Minibinder variants against tagatose-6-phosphate kinase

The target is tagatose-6-phosphate kinase from Actinomycetes.

Target sequence: MLPADLYRRLSTDLGANGCKVAADLAGERLEAVLAGHPSLIKVSHEELLDDGRAKSDDAKDLVAAMRTLREDGGACTIVVSRAGAAPALALFDDDELGEAAVVEVVMPKLEPADPAGAGDSMTAGMVAALARGRPLRKALQIGAACGALNVVRHGLGTGGARAVETLADRVELRPWK

Starting binder sequence: LRGLFRHVDLSGFRHRVRGIIDALRGAARVRSYPDDPLRVEVRAARASDDGVALVGIVGSREHPVALIMAVRRD

Predicted starting complex, target first:
Amino acid sequence: MLPADLYRRLSTDLGANGCKVAADLAGERLEAVLAGHPSLIKVSHEELLDDGRAKSDDAKDLVAAMRTLREDGGACTIVVSRAGAAPALALFDDDELGEAAVVEVVMPKLEPADPAGAGDSMTAGMVAALARGRPLRKALQIGAACGALNVVRHGLGTGGARAVETLADRVELRPWK
Amino acid sequence: LRGLFRHVDLSGFRHRVRGIIDALRGAARVRSYPDDPLRVEVRAARASDDGVALVGIVGSREHPVALIMAVRRD
Repeated sequence: MLPADLYRRLSTDLGANGCKVAADLAGERLEAVLAGHPSLIKVSHEELLDDGRAKSDDAKDLVAAMRTLREDGGACTIVVSRAGAAPALALFDDDELGEAAVVEVVMPKLEPADPAGAGDSMTAGMVAALARGRPLRKALQIGAACGALNVVRHGLGTGGARAVETLADRVELRPWK
Repeated sequence: LRGLFRHVDLSGFRHRVRGIIDALRGAARVRSYPDDPLRVEVRAARASDDGVALVGIVGSREHPVALIMAVRRD
């Protein structure tokens, strides 16, 4: 098993070299990377439950876990993906909603996608949007669209970038309580 | 930064590594313009029998993003 301290060093050193740091990790690796003060963490609700960070998959318990993760990570953005049709949850500083706002990332009505690779697809979409300098709200929308289209499994194809942008424009960031 | 990256054999993880690279490249094309392509560089920081720490560095000079993931052996 790779030592957890490696992830702290990666987060710290990449950040010191001018990168925004995003991490898609769980367990001890997540604890370690948070100590490096990353910009964004993506984790699944199942990983939060398996780690004992959330008491249940009820949204209020997931949000409580997200607030603790954000504190540990130096006010980083936290994104929690959920299974099935349940919207992802995002905890971030928003120009409209304020500091440490929580939203549901609501997809328009679609047929259930193949779940294998959807989480990786969401992560990849958010990272790509941030790498273009897009605002975090747009990165969440693009990530959700990539996840729904499962771009890891299916690619984008010739017209796929337009399909992702079109779908992303329909993603609603709905305030949570 | 260079001190964290080592050349490691990814042959035992090749289909997962390729899937992650394809996702990053696919998503990087979402708003791709001929005059502003995103760069995707995937490095293994370390590998073991049961996993690899991957770092994908994505973006132009102005907006570099590093993605840190642990990829498990199938």

Every structure and every effect on binding described here comes from computation, and none has been measured.

1. Ser48→Pro in the starting binder is expected to leave affinity about the same. On the binder's first strand, serine rests against target Leu2, whereas proline meets target Pro3. One small contact appears to replace another, and the starting design remains the current lead.

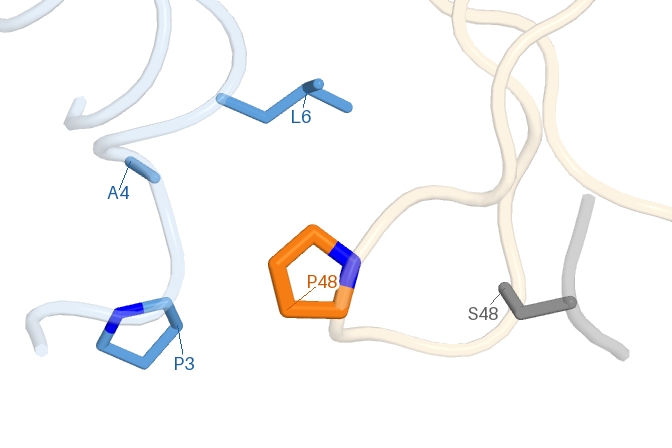
Ser48→Pro near target Pro3, Ala4 and Leu6, with the old binder laid onto the new pose, the old side chain gray, the new one orange and target residues blue. The close-ups each come from a single predicted structure, whose polar contacts are dashed; the text follows the consensus of the predictions, so the two can differ.

2. Arg29→Tyr/Asp50→Ala is expected to reduce affinity greatly. In the current lead, binder Arg29 on the helix only grazes target Arg132, Leu156 and Ala161, and Asp50 in a binder loop grazes target Met1. The candidate cannot be placed reliably on the target. Such light contacts do not explain the loss, and neither substitution can be singled out.

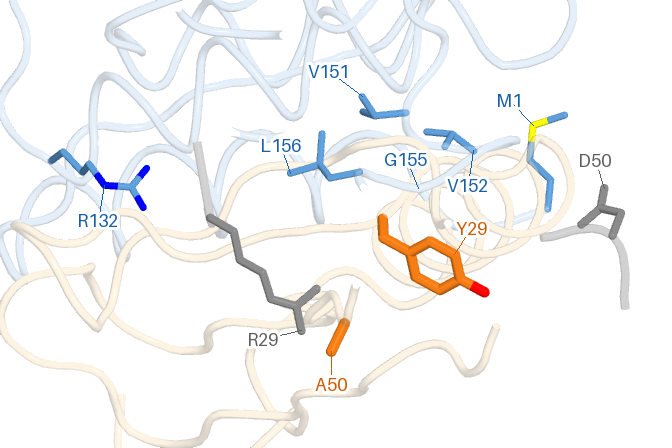
Arg29→Tyr/Asp50→Ala laid onto the earlier pose, near target Met1, Arg132 and Leu156.

3. Gly26→Phe/Leu38→Lys leaves predicted affinity essentially unchanged. On the binder helix, phenylalanine lies against target Gly155 and Leu156, where glycine hardly reached. Lysine in the following loop keeps leucine's contact with target Arg132 but gives up Ala128 and Ala131. The changes may cancel or may both be minor, and neither is kept.

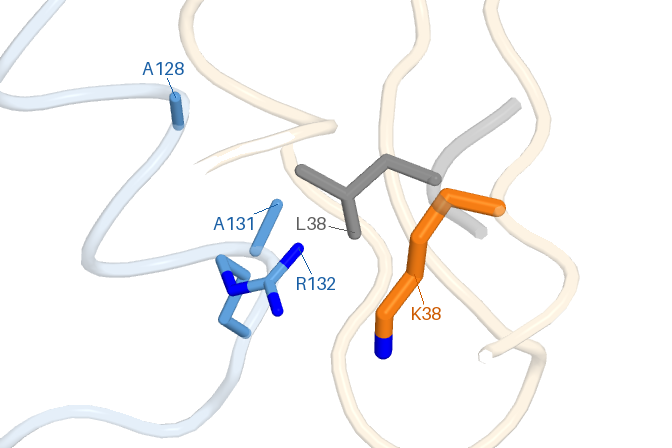
Leu38→Lys beside target Ala128, Ala131 and Arg132.

4. Leu67→Pro is expected to reduce affinity sharply. Leu67 contacts target Ala22, Thr123 and Val127 from the binder's third strand, which pairs with the target strand running from Lys20 to Asp24. With proline, no dependable binding arrangement emerges. Proline lacks an amide hydrogen and restricts the backbone, so it probably distorts the strand as well as removing leucine's hydrophobic packing.

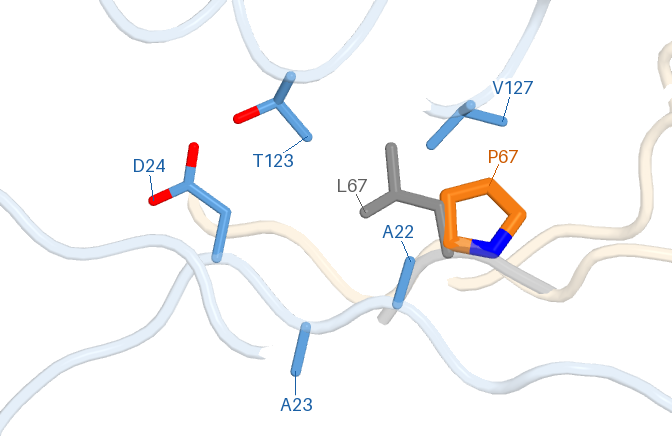
Leu67→Pro with target Ala22, Ala23, Asp24, Thr123 and Val127.

5. Gly51→Glu is expected to enhance affinity greatly. Glycine, on the binder's second strand, scarcely reaches target Leu2. Glutamate lies against that leucine, hydrogen-bonds to its backbone and to target Tyr7, and forms a salt bridge with target Arg29. A polar side chain of this length seems well suited to securing the target's N-terminal region. This candidate becomes the current lead.

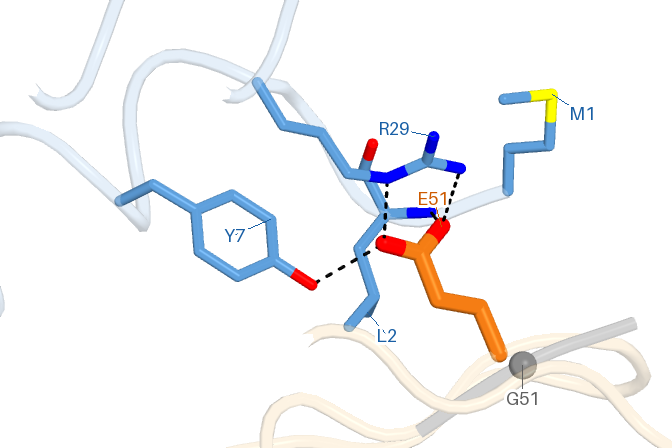
Gly51→Glu among target Met1, Leu2, Tyr7 and Arg29.

6. With Gly19→Thr/Leu38→Glu, a large reduction in affinity is expected. Threonine on the binder helix firms up a marginal contact with target Val152. Glutamate, however, finds no stable partner where leucine touched target Ala128, Ala131 and Arg132, and the binder helix loses backbone hydrogen bonds to target Arg132 and Glu165. Disengagement from this patch is a plausible cause, although Thr19 may contribute.

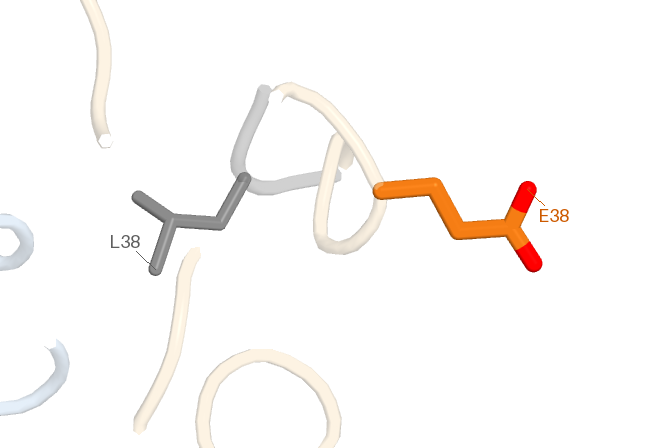
Leu38→Glu with the old binder laid onto the new pose and no target residue near enough to draw.

7. Ala27→Leu/Ala66→Pro is expected to reduce affinity. On the binder helix, leucine trades alanine's contact with target Ala124 for Ala128, Cys146, Leu156 and Val164. On the third strand, proline still touches target Leu14 and Cys19 and keeps the backbone hydrogen bond with Ala22, but loses the one with Lys20. Weaker strand pairing, crowding at the helix, or both could be responsible.

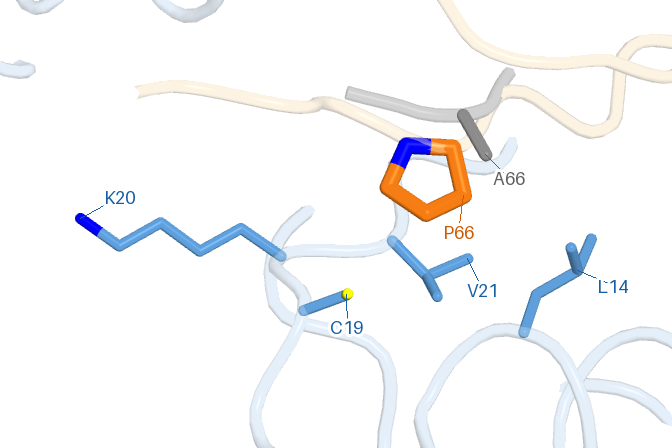
Ala66→Pro beside target Leu14, Cys19, Lys20 and Val21.

8. Val65→Leu/Ala66→Thr brings a steep drop in predicted affinity. Binder Leu65 gains target Val21 and Ala22 but loses Ala131, while binder Thr66 loses target Cys19. The backbone hydrogen bonds at position 66 survive, so the larger side chains may simply fit less well around the paired strands. Their separate effects are unknown.

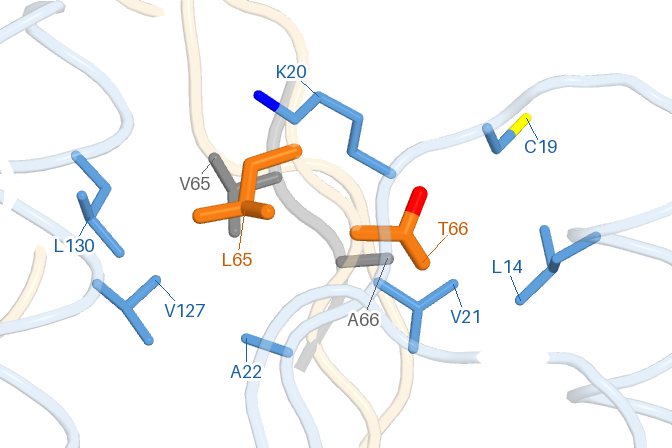
Val65→Leu/Ala66→Thr with target Leu14, Cys19 to Ala22, Val127 and Leu130.

9. Ala27→Phe is expected to reduce affinity substantially. The ring keeps alanine's contact with target Ala124 and adds Cys146, Val151 and Leu156, while binder Arg31 loses its backbone hydrogen bond to target Glu165. Extra contacts need not mean a better fit: bulk here probably keeps the binder helix from seating properly.

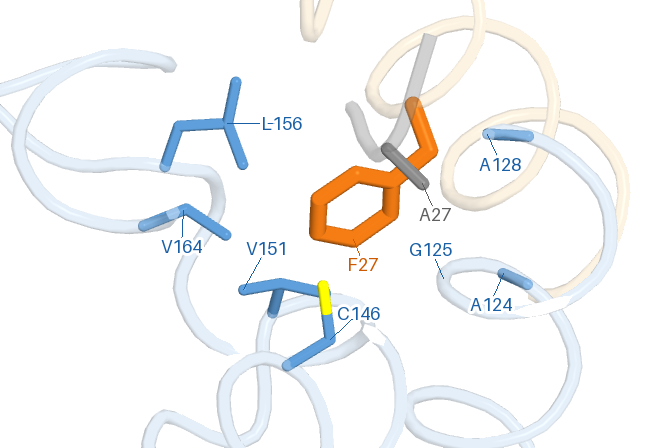
Ala27→Phe among target Ala124, Cys146, Val151 and Leu156.

10. For Arg46→Leu/Ile68→Met, affinity is expected to fall markedly. Leucine on the binder's first strand still touches target Leu2 and Leu6 and removes a positive charge near target Arg9. Methionine on the third strand retains isoleucine's contacts, including target Tyr7, Leu10, Leu14 and Val21, and adds Val33. These contacts do not explain the decline, though losing a β-branched residue that favors strands might matter.

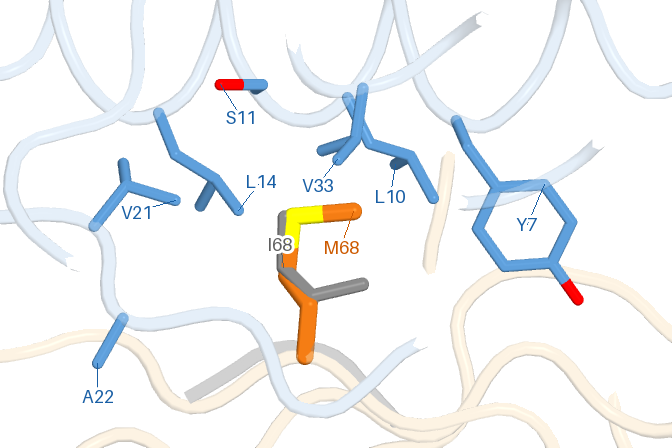
Ile68→Met surrounded by target Tyr7, Leu10, Leu14, Val21 and Val33.

11. Arg29→Val/Glu51→Trp is expected to reduce affinity strongly. Valine gives up only faint contacts with target Leu156 and Ala161. Tryptophan loses glutamate's hydrogen bonds to target Leu2 and Tyr7 and merely brushes target Arg29, and the binder shifts on the target. The indole probably cannot fit where the slimmer polar side chain did, although a cost from replacing binder Arg29 cannot be excluded.

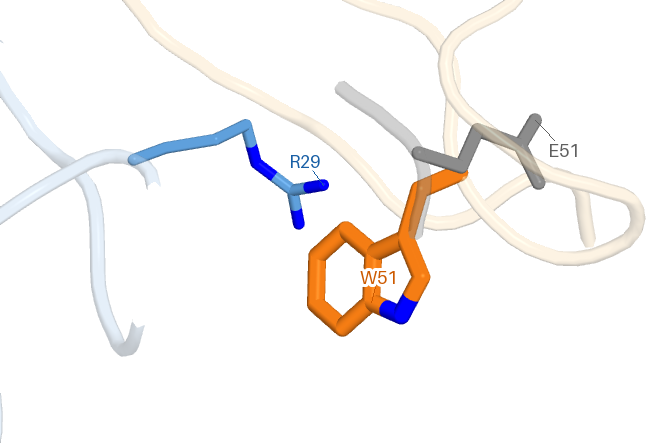
Glu51→Trp near target Arg29, with the old binder laid onto the new pose.

12. Leu24→Pro/Ala66→Leu gives a large predicted reduction in affinity. In the current lead, binder Leu24 touches target Ala124 and Val127, and binder Ala66 sits against target Leu14 and Cys19. The candidate yields no trustworthy model of the complex. Proline may break the helix and leucine may crowd the paired strand, and either could suffice.

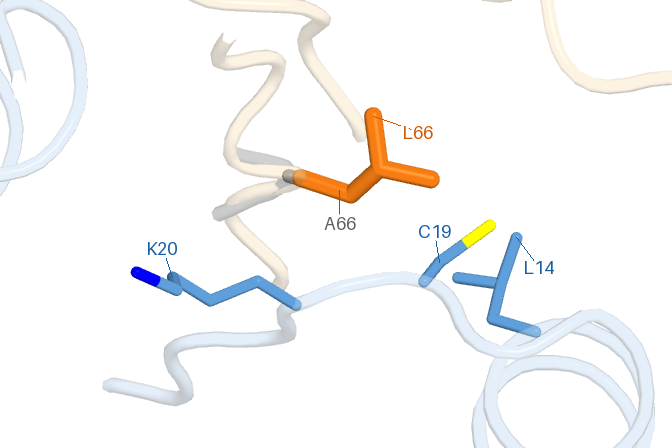
Ala66→Leu beside target Leu14, Cys19 and Lys20.

13. Arg31→Leu/Gly59→Arg is expected to enhance affinity. Arg31 on the binder helix makes a backbone hydrogen bond to target Glu165 but places a positive charge near target Arg132. Leucine instead nestles against target Ala128, Ala129 and Ile142, with a backbone hydrogen bond to Arg132. Binder position 59, on the second strand, only skims target Ala131 before and after. Hydrophobic packing and relief of repulsion at position 31 are the likelier explanation, but are not isolated. The candidate becomes the current lead, carrying both substitutions alongside Glu51.

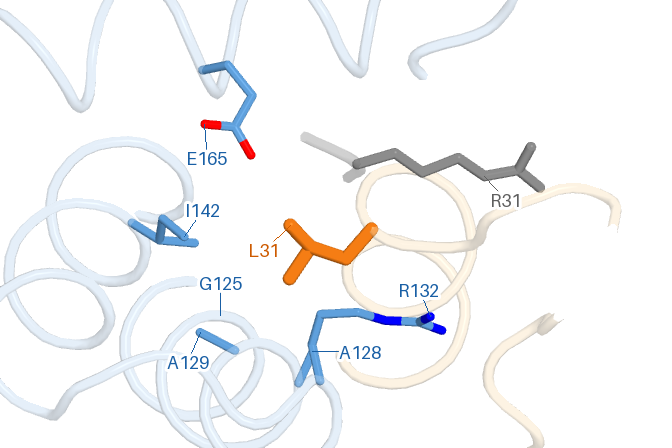
Arg31→Leu with target Ala128, Ala129, Arg132, Ile142 and Glu165.

14. Glu51→Gln is expected to have little effect on affinity. Glutamine keeps the contact with target Leu2 and the hydrogen bond to Tyr7, but loses the bond to the Leu2 backbone and the salt bridge with target Arg29. This suggests that shape and hydrogen bonding to the tyrosine matter more than charge. The current lead keeps glutamate.

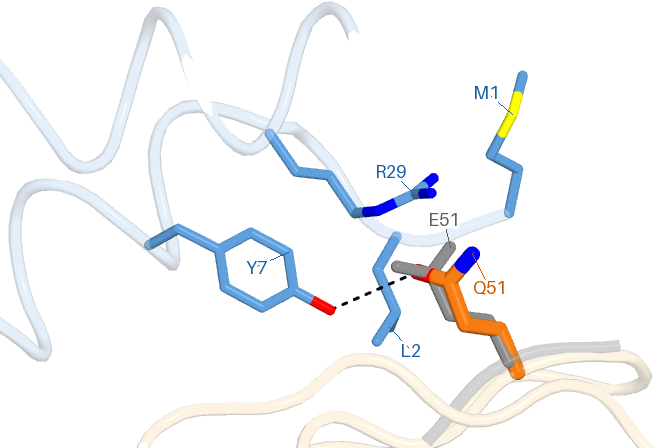
Glu51→Gln among target Met1, Leu2, Tyr7 and Arg29.

15. Predicted affinity holds steady with Arg59→Val. Arginine has only a glancing contact with target Ala131, and valine has no persistent one. The arginine side chain thus seems dispensable, which supports binder Leu31 as the source of the gain in candidate 13, unless replacing glycine helps in itself. Arg59 stays.

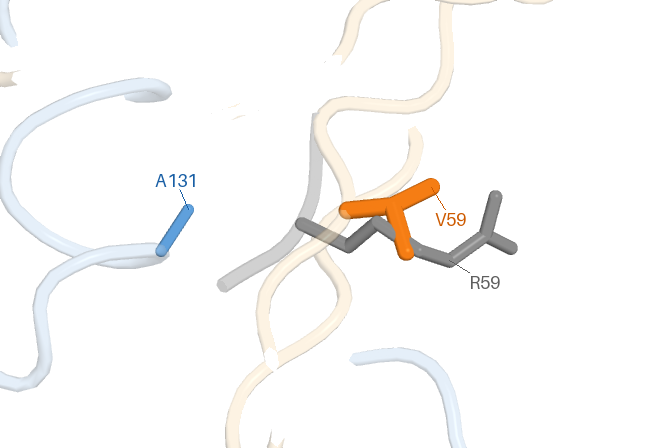
Arg59→Val near target Ala131.

16. Leu38→Val is expected to leave affinity much as it is. The shorter side chain loses target Ala128 and Ala131 but still meets Arg132, and binder Val58 picks up the contact with Ala128. Lysine also kept target Arg132 whereas glutamate did not, so that contact may be the useful one. Valine is not carried forward.

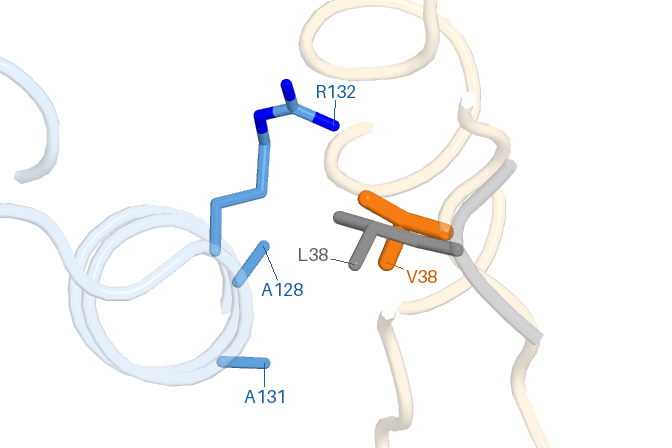
Leu38→Val beside target Ala128, Ala131 and Arg132.

17. Tyr33→Glu makes no appreciable difference to expected affinity. Both side chains lean on target Arg132 from a binder loop, and glutamate adds a salt bridge to it. The cost of stripping water from the charges may offset their attraction. The current lead is unchanged.

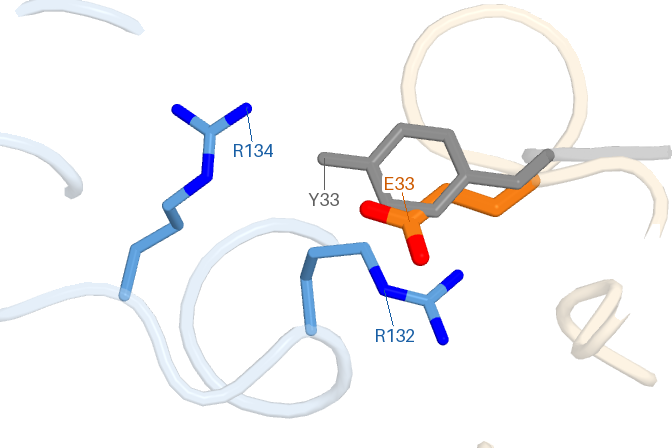
Tyr33→Glu near target Arg132 and Arg134.

18. Ala23→Arg/Ser60→Arg is expected neither to enhance nor to reduce affinity noticeably. On the binder helix, Arg23 keeps alanine's contact with target Asp120, adds Val152 and hydrogen-bonds to the Gly117 backbone, but approaches target Arg153. In a binder loop, Arg60 exchanges serine's hydrogen bond to the target Ala131 backbone for contact with the like-charged Arg132. New contacts and repulsions may balance, and neither substitution is kept.

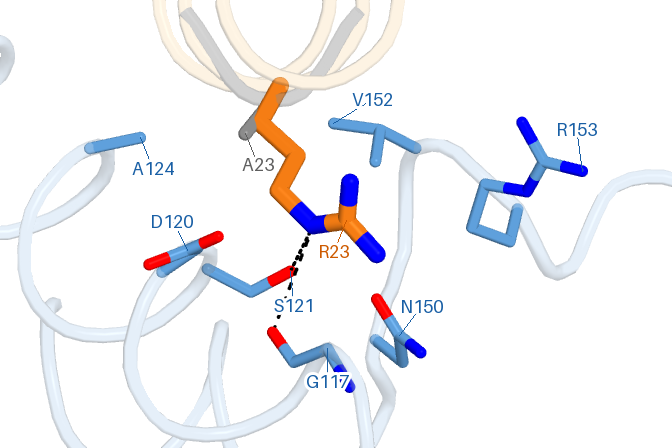
Ala23→Arg with target Gly117, Asp120, Val152 and Arg153.

The best design overall is candidate 13. It differs from the start by Arg31→Leu/Gly51→Glu/Gly59→Arg, has a confidently modelled interface, and is expected to bind far more strongly.

Final binder sequence: LRGLFRHVDLSGFRHRVRGIIDALRGAARVLSYPDDPLRVEVRAARASDDEVALVGIVRSREHPVALIMAVRRD

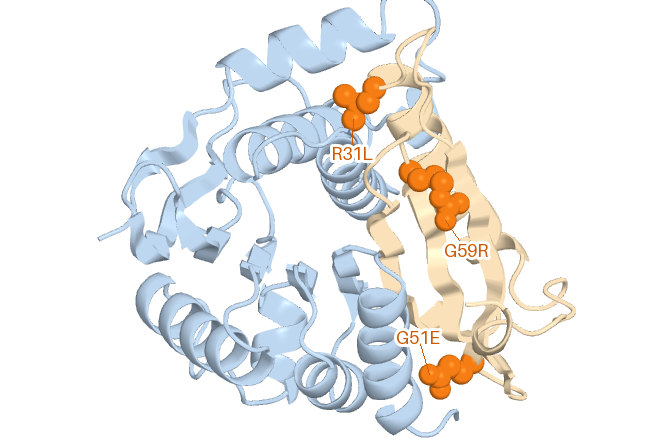
The final complex, with the target pale blue, the binder pale orange and the side chains from Arg31→Leu/Gly51→Glu/Gly59→Arg as orange spheres.

The predictions favor a binder whose third strand pairs, through the backbone of positions 64, 66 and 68, with target Lys20, Ala22 and Asp24. Closely fitting hydrophobic side chains line both faces of this strand. Binder Val65 and Leu67 face the target helix around Val127, while the small Ala66 and branched Ile68 face the region around target Leu14.

On one side of that strand, the models favor a medium-length polar residue at binder position 51, glutamate or glutamine, that touches target Leu2 and hydrogen-bonds to Tyr7. On the other, they favor a binder helix with Leu24 and a small Ala27 against target Ala124, and probably a hydrophobic residue at position 31 against target Ala128, Ala129 and Ile142. Binder positions 33 and 59 appear tolerant, as does 38 provided it still reaches target Arg132.

The predictions argue most directly against proline at binder position 67 and a bulky ring at 27. On evidence from paired substitutions only, they also disfavor proline at 24, enlarging Ala66, tryptophan at 51, glutamate at 38 and replacing binder Arg29. An added contact or salt bridge does not by itself enhance predicted affinity.